Swapping side chains on a minibinder for a MarR-type helix-turn-helix protein

The surface covered by the binder was a helical face of the target, together with the neighboring strands and the loop between them. The target was an HTH MarR-type domain-containing protein from the Terrabacteria group, possibly just one domain of it, and the binder was a helical miniprotein of 68 residues. All structures and changes in binding described here were predicted, never measured.

Target sequence: MLNQQQIKNQFESLTTLQAIQNQAYQMLVQGLAKTDFSMREWGILVYLEQHGQATASELADAFTVTRTLISRNTWRLIQDNLIQSQVNPNDRRVVWLSLTVNGQERVQEGVRQVQENLKTFNQSHDLEKLTKQVETLSQQLAKIN

Starting binder: MRREPTEEERRMVEEARRKLDEAYERGDKERTILYIVAHYNAEDAIENPENFEEYRDLFDSFVREAER

Predicted structure:
Amino acid sequence: MLNQQQIKNQFESLTTLQAIQNQAYQMLVQGLAKTDFSMREWGILVYLEQHGQATASELADAFTVTRTLISRNTWRLIQDNLIQSQVNPNDRRVVWLSLTVNGQERVQEGVRQVQENLKTFNQSHDLEKLTKQVETLSQQLAKIN
Amino acid sequence: MRREPTEEERRMVEEARRKLDEAYERGDKERTILYIVAHYNAEDAIENPENFEEYRDLFDSFVREAER
Repeated sequence: MLNQQQIKNQFESLTTLQAIQNQAYQMLVQGLAKTDFSMREWGILVYLEQHGQATASELADAFTVTRTLISRNTWRLIQDNLIQSQVNPNDRRVVWLSLTVNGQERVQEGVRQVQENLKTFNQSHDLEKLTKQVETLSQQLAKIN
Repeated sequence: MRREPTEEERRMVEEARRKLDEAYERGDKERTILYIVAHYNAEDAIENPENFEEYRDLFDSFVREAER
């Protein structure tokens, strides 16, 4: 059982992670062209570019949200012709999502913009080490549940 | 995490599945996707009863869009 100081330390650590997430979010927003897309929508596009395709369940797991919330974002991206869908005829609840050509082009343009902002950030920070630490923590949190 | 769905929740799942199947069989890709999302809303409402109204509102919104 954690004592009060240990609980306060855990809360401060979680608050620090949220601040880092907000800073990373601001870098992505600055690196992306002015858009109507949310951070999650851009995250979905990048995820699909990196993984080729995904189901709604896989995206929900990756972003730690429900399939409902993911599907709201992907529906908009489908309407904008940035992603496409394929229904599994043997299980119509399974939808495979992937980038269209337009989606691939949009991701590549956005990644280039983010890379420019990251050059400035890397001059004063060690982003590679931070990424590895975050990946380790994410794996540990996944084991809790 | 299974519980007994309410009568309303059961009707939502049945409606979404029926409409999803009908859209799929007639080849209507757009409506098929919209009804699949409505089906997810219904299942999430069952799995998250503390947020039922949110998921019901989303269910209704996707059904309305599919039927416009």

Each trial made one swap in the working design, meaning the best so far, and was compared with it. The starting binder had no reliable placement on the target, so its contacts could not be assigned.

The first trial put tryptophan in place of Phe62, in the binder's third helix. The design ranked about the same. The larger ring left the placement uncertain and was not kept.

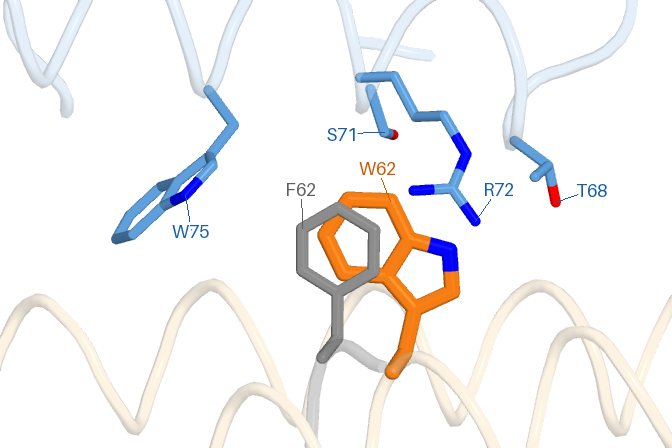
Tryptophan in place of Phe62 near the target's Thr68, Ser71, Arg72 and Trp75, with the old side chain gray, the new one orange and target residues blue. Throughout, dashed lines are the polar contacts of just the one model drawn; the discussion ignores those that don't recur across predictions.

Phenylalanine in place of Tyr55, in the same helix, removed a hydroxyl group. This was predicted to impair binding. With neither version docked reliably, no contact could explain the loss.

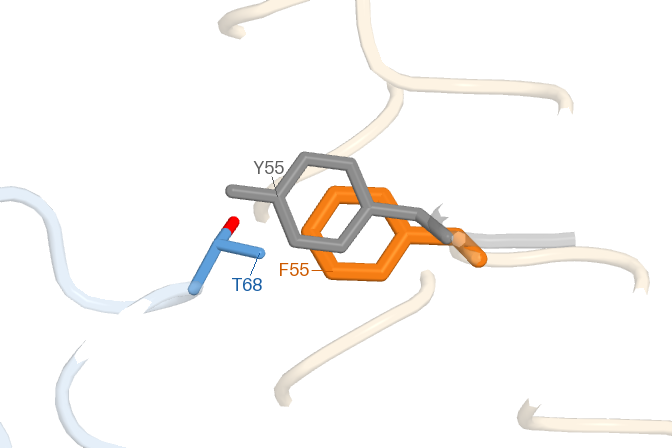
Phenylalanine in place of Tyr55 near the target's Thr68, with the old binder overlaid on the new pose.

In the binder's second helix, threonine in place of Tyr40 traded a large ring for a short, branched side chain. The variant ranked worse. Its position on the target remained unresolved, and so did the cause.

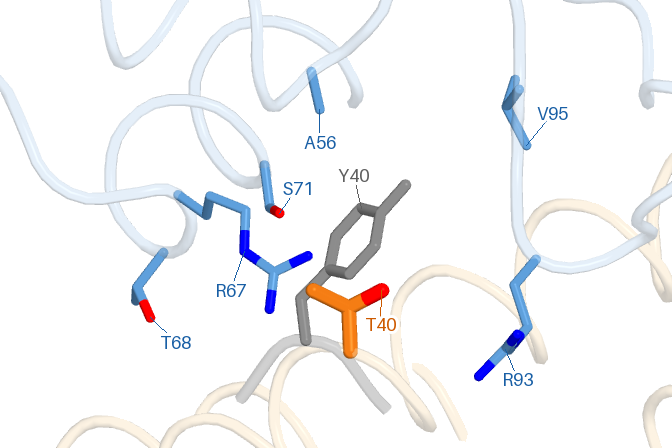
Threonine in place of Tyr40, with the target's Ala56, Arg67 and Arg93 among the residues shown.

Valine in place of Ile36 shortened a hydrophobic side chain one turn away. Predicted binding was essentially unchanged and the docking still doubtful, so isoleucine stayed.

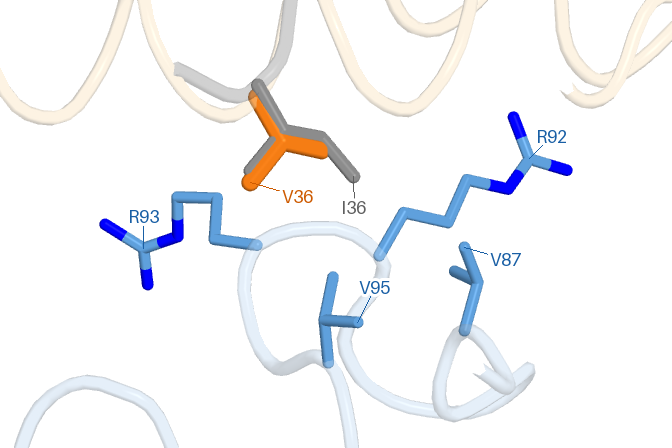
Valine in place of Ile36 near the target's Val87, Arg92, Arg93 and Val95.

Asparagine in place of Arg17 took a positive charge off the binder's first helix. It ranked level with the working design, again without a dependable pose, and was set aside.

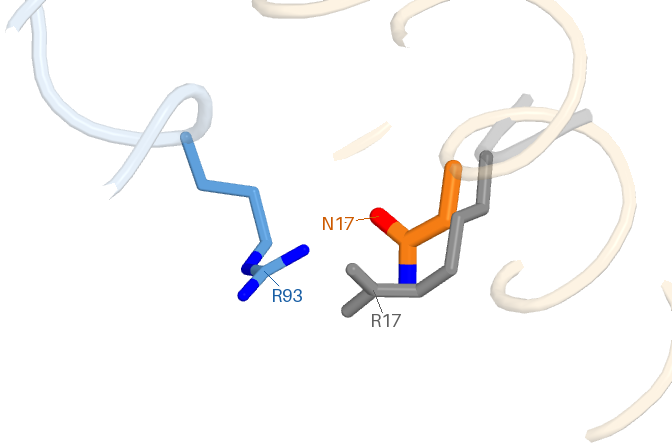
Asparagine in place of Arg17 near the target's Arg93.

Next came asparagine in place of Asp44, which neutralized an acid in the second helix while preserving its shape. The result was expected to be a weaker binder, though there were no trustworthy contacts to say why.

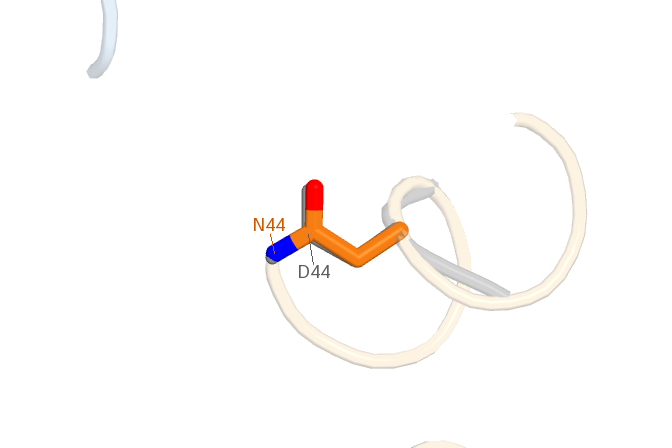
Asparagine in place of Asp44, with the old binder overlaid on the new pose and no target residue near enough to draw.

Lysine in place of Glu43 reversed the charge next door. It ranked worse. Both this swap and the previous one made the binder more positive, but with the placement still unsettled, an electrostatic cause was only a guess.

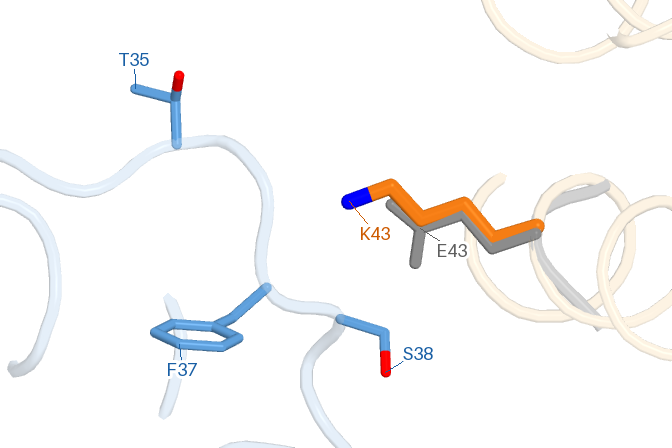
Lysine in place of Glu43 near the target's Thr35, Phe37 and Ser38, with the old binder overlaid on the new pose.

Tyrosine in place of Leu58, a third-helix residue with no assignable contacts, was predicted to improve binding and became the working design. The binder now had a credible pose, with Tyr58 resting against the target's Thr68 and Arg72 and hydrogen bonding to that arginine. Tyrosine offers both a flat face for packing and a polar tip, a combination that probably helped anchor the helix.

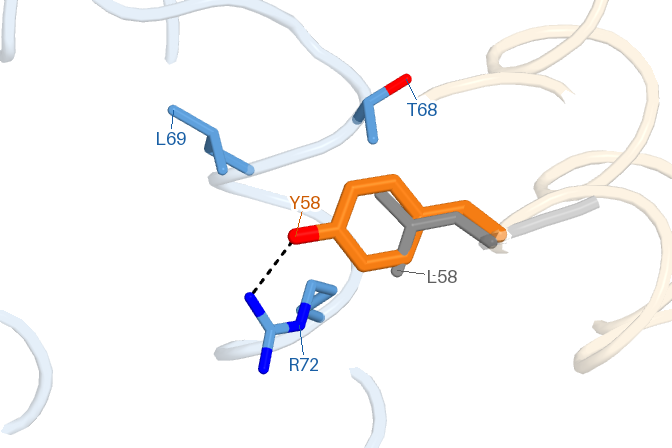
Tyrosine in place of Leu58 near the target's Thr68, Leu69 and Arg72.

The following trial put tyrosine in place of His39, a second-helix residue that only grazed the target's Arg93. The ranking hardly moved, and histidine stayed. Tyr39 packed against Arg93 and hydrogen bonded to it, and the binder's Arg17 also met that residue. Contacts with a flexible loop arginine may simply have been worth little.

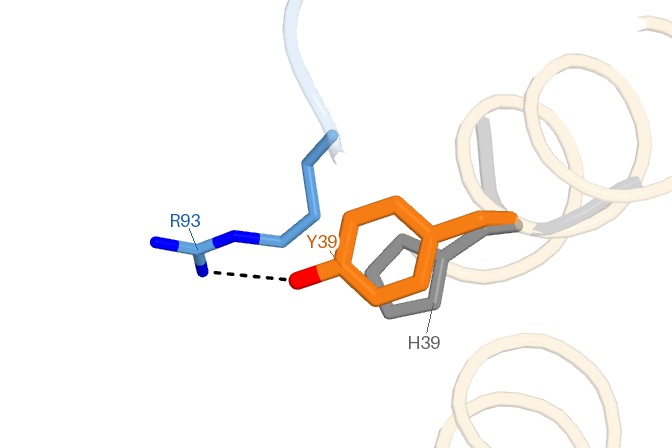
Tyrosine in place of His39 beside the target's Arg93.

Tryptophan in place of Ile33 enlarged a second-helix side chain that lay against the target's Trp75. This design was expected to be a weaker binder. The new ring reached Trp75, Ile78, Val95 and Leu97 on the target, but the binder's Ile36 lost contact with Val87, and its Asp44 with Thr66. The bulk seemed to gain local packing at the cost of the fit along the rest of the helix.

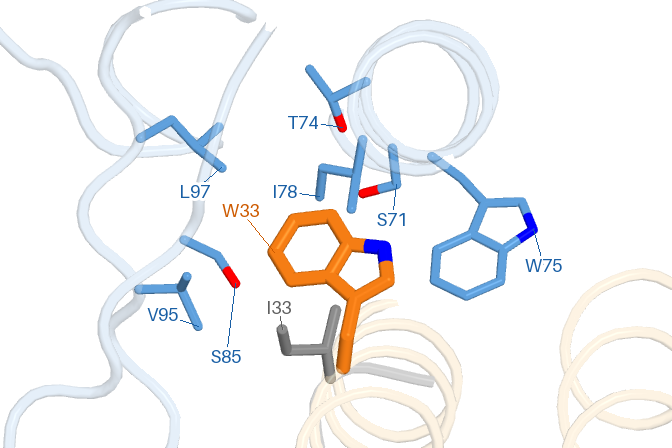
Tryptophan in place of Ile33, with the target's Trp75, Ile78, Val95 and Leu97 among the residues shown.

Proline in place of Val37 changed a second-helix residue that touched the target's Ser71. It ranked far worse, and the binder no longer docked reliably. Proline lacks the backbone hydrogen that a helix needs for its hydrogen bonding, so it likely distorted this one.

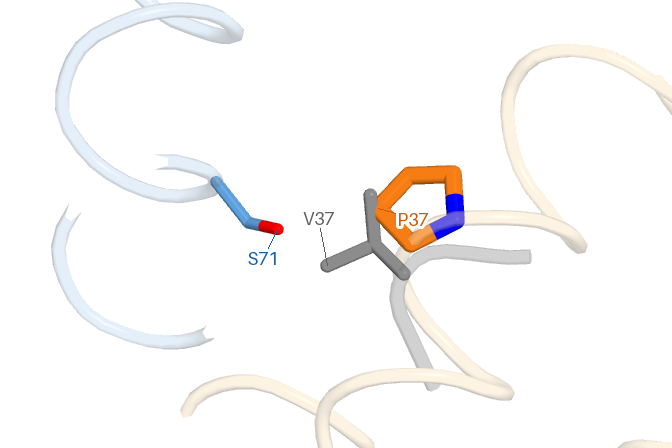
Proline in place of Val37 near the target's Ser71.

Lysine in place of Glu30 reversed a charge early in the second helix, where the glutamate leaned on the target's Trp75. Predicted binding stayed about level, so the swap was not adopted. Lysine leaned on the same ring, suggesting that the carbon stem mattered more than the charge at its end.

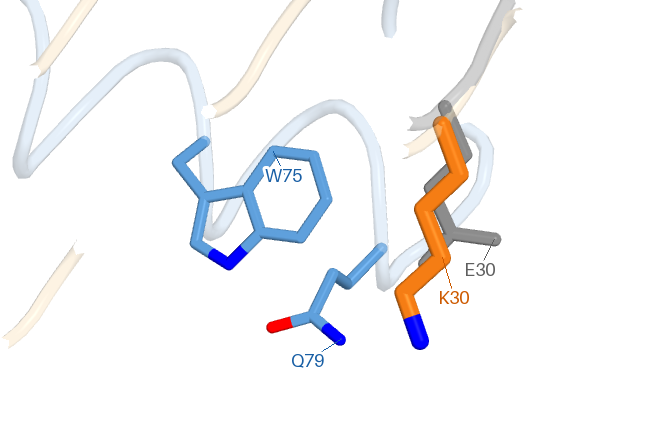
Lysine in place of Glu30 near the target's Trp75 and Gln79.

Arginine in place of Ile33 revisited the other second-helix residue lying against the target's Trp75. It was predicted to impair binding severely, and the pose became uncertain. A charged group was probably costly in these hydrophobic surroundings. Taken with the tryptophan result, this suggested a site suited to a compact nonpolar side chain.

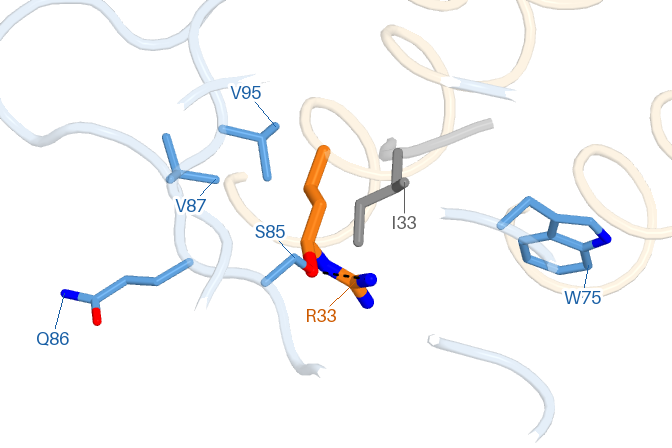
Arginine in place of Ile33, with the target's Trp75, Ser85, Val87 and Val95 among the residues shown.

Phenylalanine in place of Val37 brought a ring to the position touching the target's Ser71. The variant was expected to be a much stronger binder and was carried forward alongside Tyr58. Phe37 kept Ser71 and extended to Trp75 and Ile78, while the binder's Ile33 gained contact with Ser85 and its Phe62 with Ser71. The ring apparently filled hydrophobic space that valine could not reach, without the backbone strain of proline.

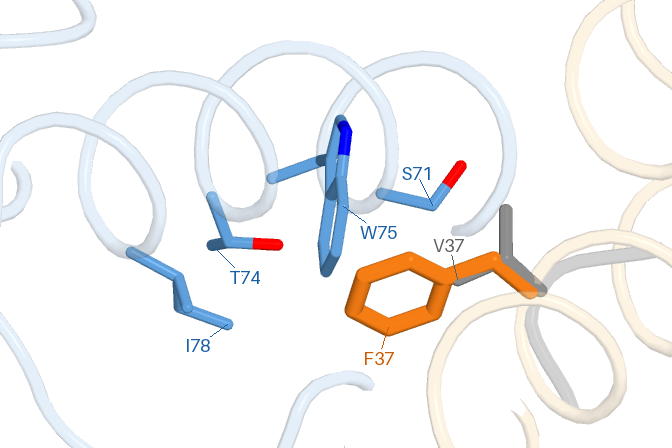
Phenylalanine in place of Val37 near the target's Ser71, Thr74, Trp75 and Ile78.

Aspartate in place of Glu43 shortened an acid that formed a salt bridge with the target's Arg67. The design ranked worse. The bridge survived, but the binder's Ile36 lost contact with the target's Val95. Perhaps the shorter reach shifted the helix, or aspartate's poorer helix-forming tendency played a part.

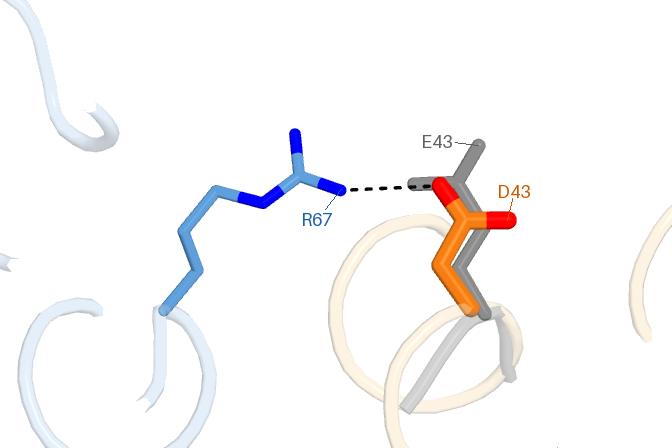
Aspartate in place of Glu43 beside the target's Arg67.

Glycine in place of Arg17 removed a positive charge sitting close to the target's likewise positive Arg93. There was no clear change in predicted binding, and arginine stayed. Glycine scarcely reached Arg93, which now packed against the binder's Leu20 and formed a salt bridge with its Asp21. Any relief of repulsion may have been offset by glycine loosening the first helix.

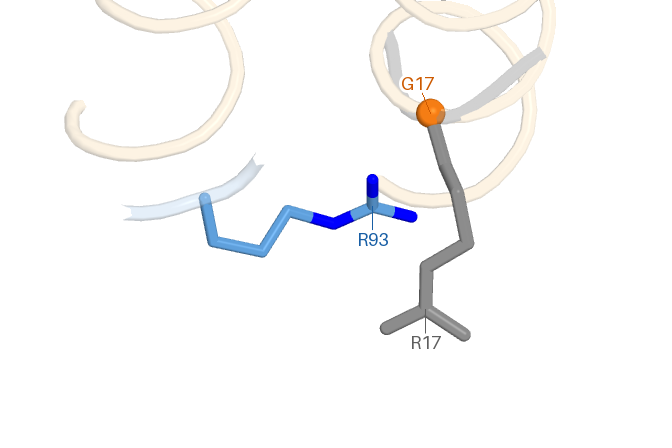
Glycine in place of Arg17 near the target's Arg93.

Isoleucine in place of Asn41 replaced a second-helix residue that hydrogen bonded to the target's Thr68. This was predicted to improve binding, and it joined Phe37 and Tyr58 in the working design. Ile41 packed against Thr68, and the binder's Asp44 gained a hydrogen bond to the backbone of Arg67, although Ile36 lost contact with Val95. Threonine has a methyl group as well as a hydroxyl, so a nonpolar neighbor may have suited it better.

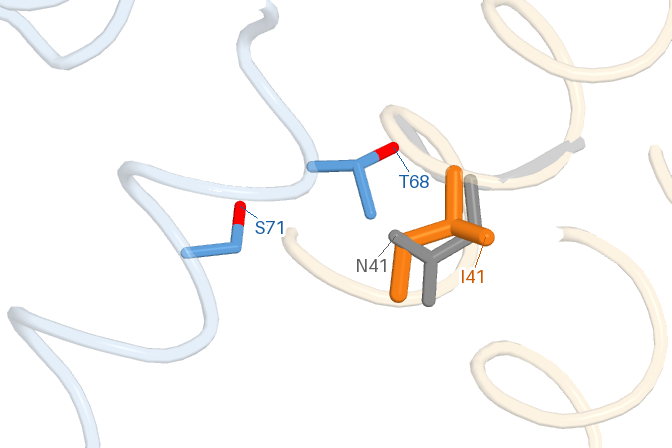
Isoleucine in place of Asn41 near the target's Thr68 and Ser71.

Tyrosine in place of His39 was then tried on this updated design, where the histidine still only brushed the target's Arg93. It ranked about the same and was not kept. Tyr39 packed on Arg93, this time without a hydrogen bond, and the binder's Phe62 lost contact with Ser71. Once again, more contact with that loop brought no evident benefit.

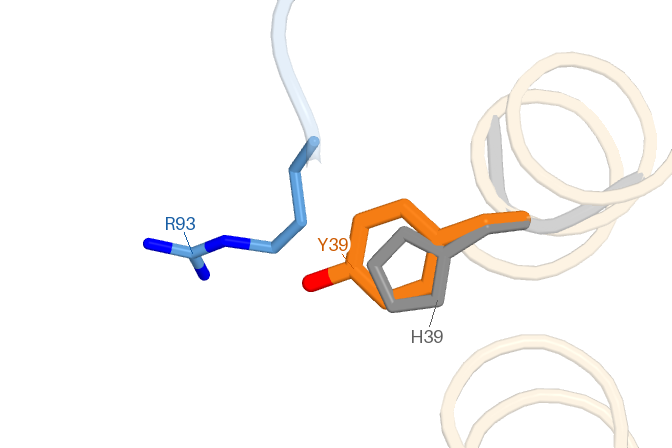
Tyrosine in place of His39 in the updated design, beside the target's Arg93.

The best design overall carried Phe37, Ile41 and Tyr58. It ranked far better than the starting binder and had a confidently predicted interface.

Final binder: MRREPTEEERRMVEEARRKLDEAYERGDKERTILYIFAHYIAEDAIENPENFEEYRDYFDSFVREAER

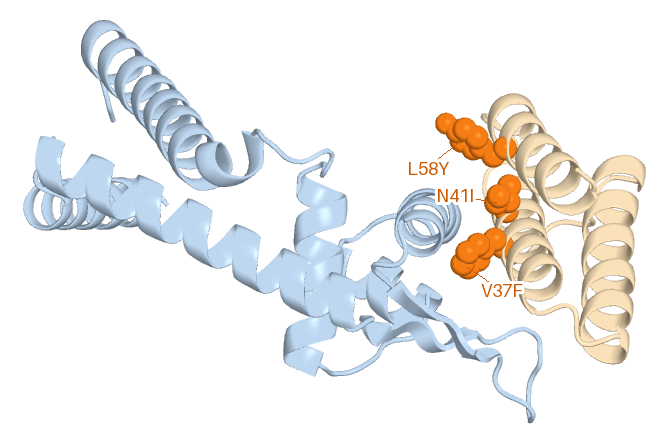
The whole final complex, with the target pale blue, the binder pale orange and the side chains that differ from the start as orange spheres.

For this target, the predictions favored hydrophobic packing along the helix bearing Thr68, Ser71, Trp75 and Ile78. On the binder, that meant an aromatic ring at 37, a compact nonpolar side chain at 33, isoleucine at 41 against Thr68, and tyrosine at 58 to pack on and hydrogen bond with the target's Arg72. The binder's Leu34, Phe62 and Glu65 added to the cover over Trp75.

Around that core, the predictions favored glutamate at 43 for the salt bridge to the target's Arg67. They also supported keeping the binder's Tyr40, against Ala56 and Arg67, its Asp44, hydrogen bonded to Thr68 and the nearby backbone, and its Tyr55, against Thr68, though those positions were tested only while the pose was uncertain. The binder's Asp21 and Glu25 paired with the target's Arg92, but their worth was never tested.

The swaps to avoid were proline within the second helix, tryptophan or arginine at 33, and a shorter acid or lysine at 43. Reversing the charge at 30, or working on the target's Arg93 from positions 17 and 39, made little difference to predicted binding.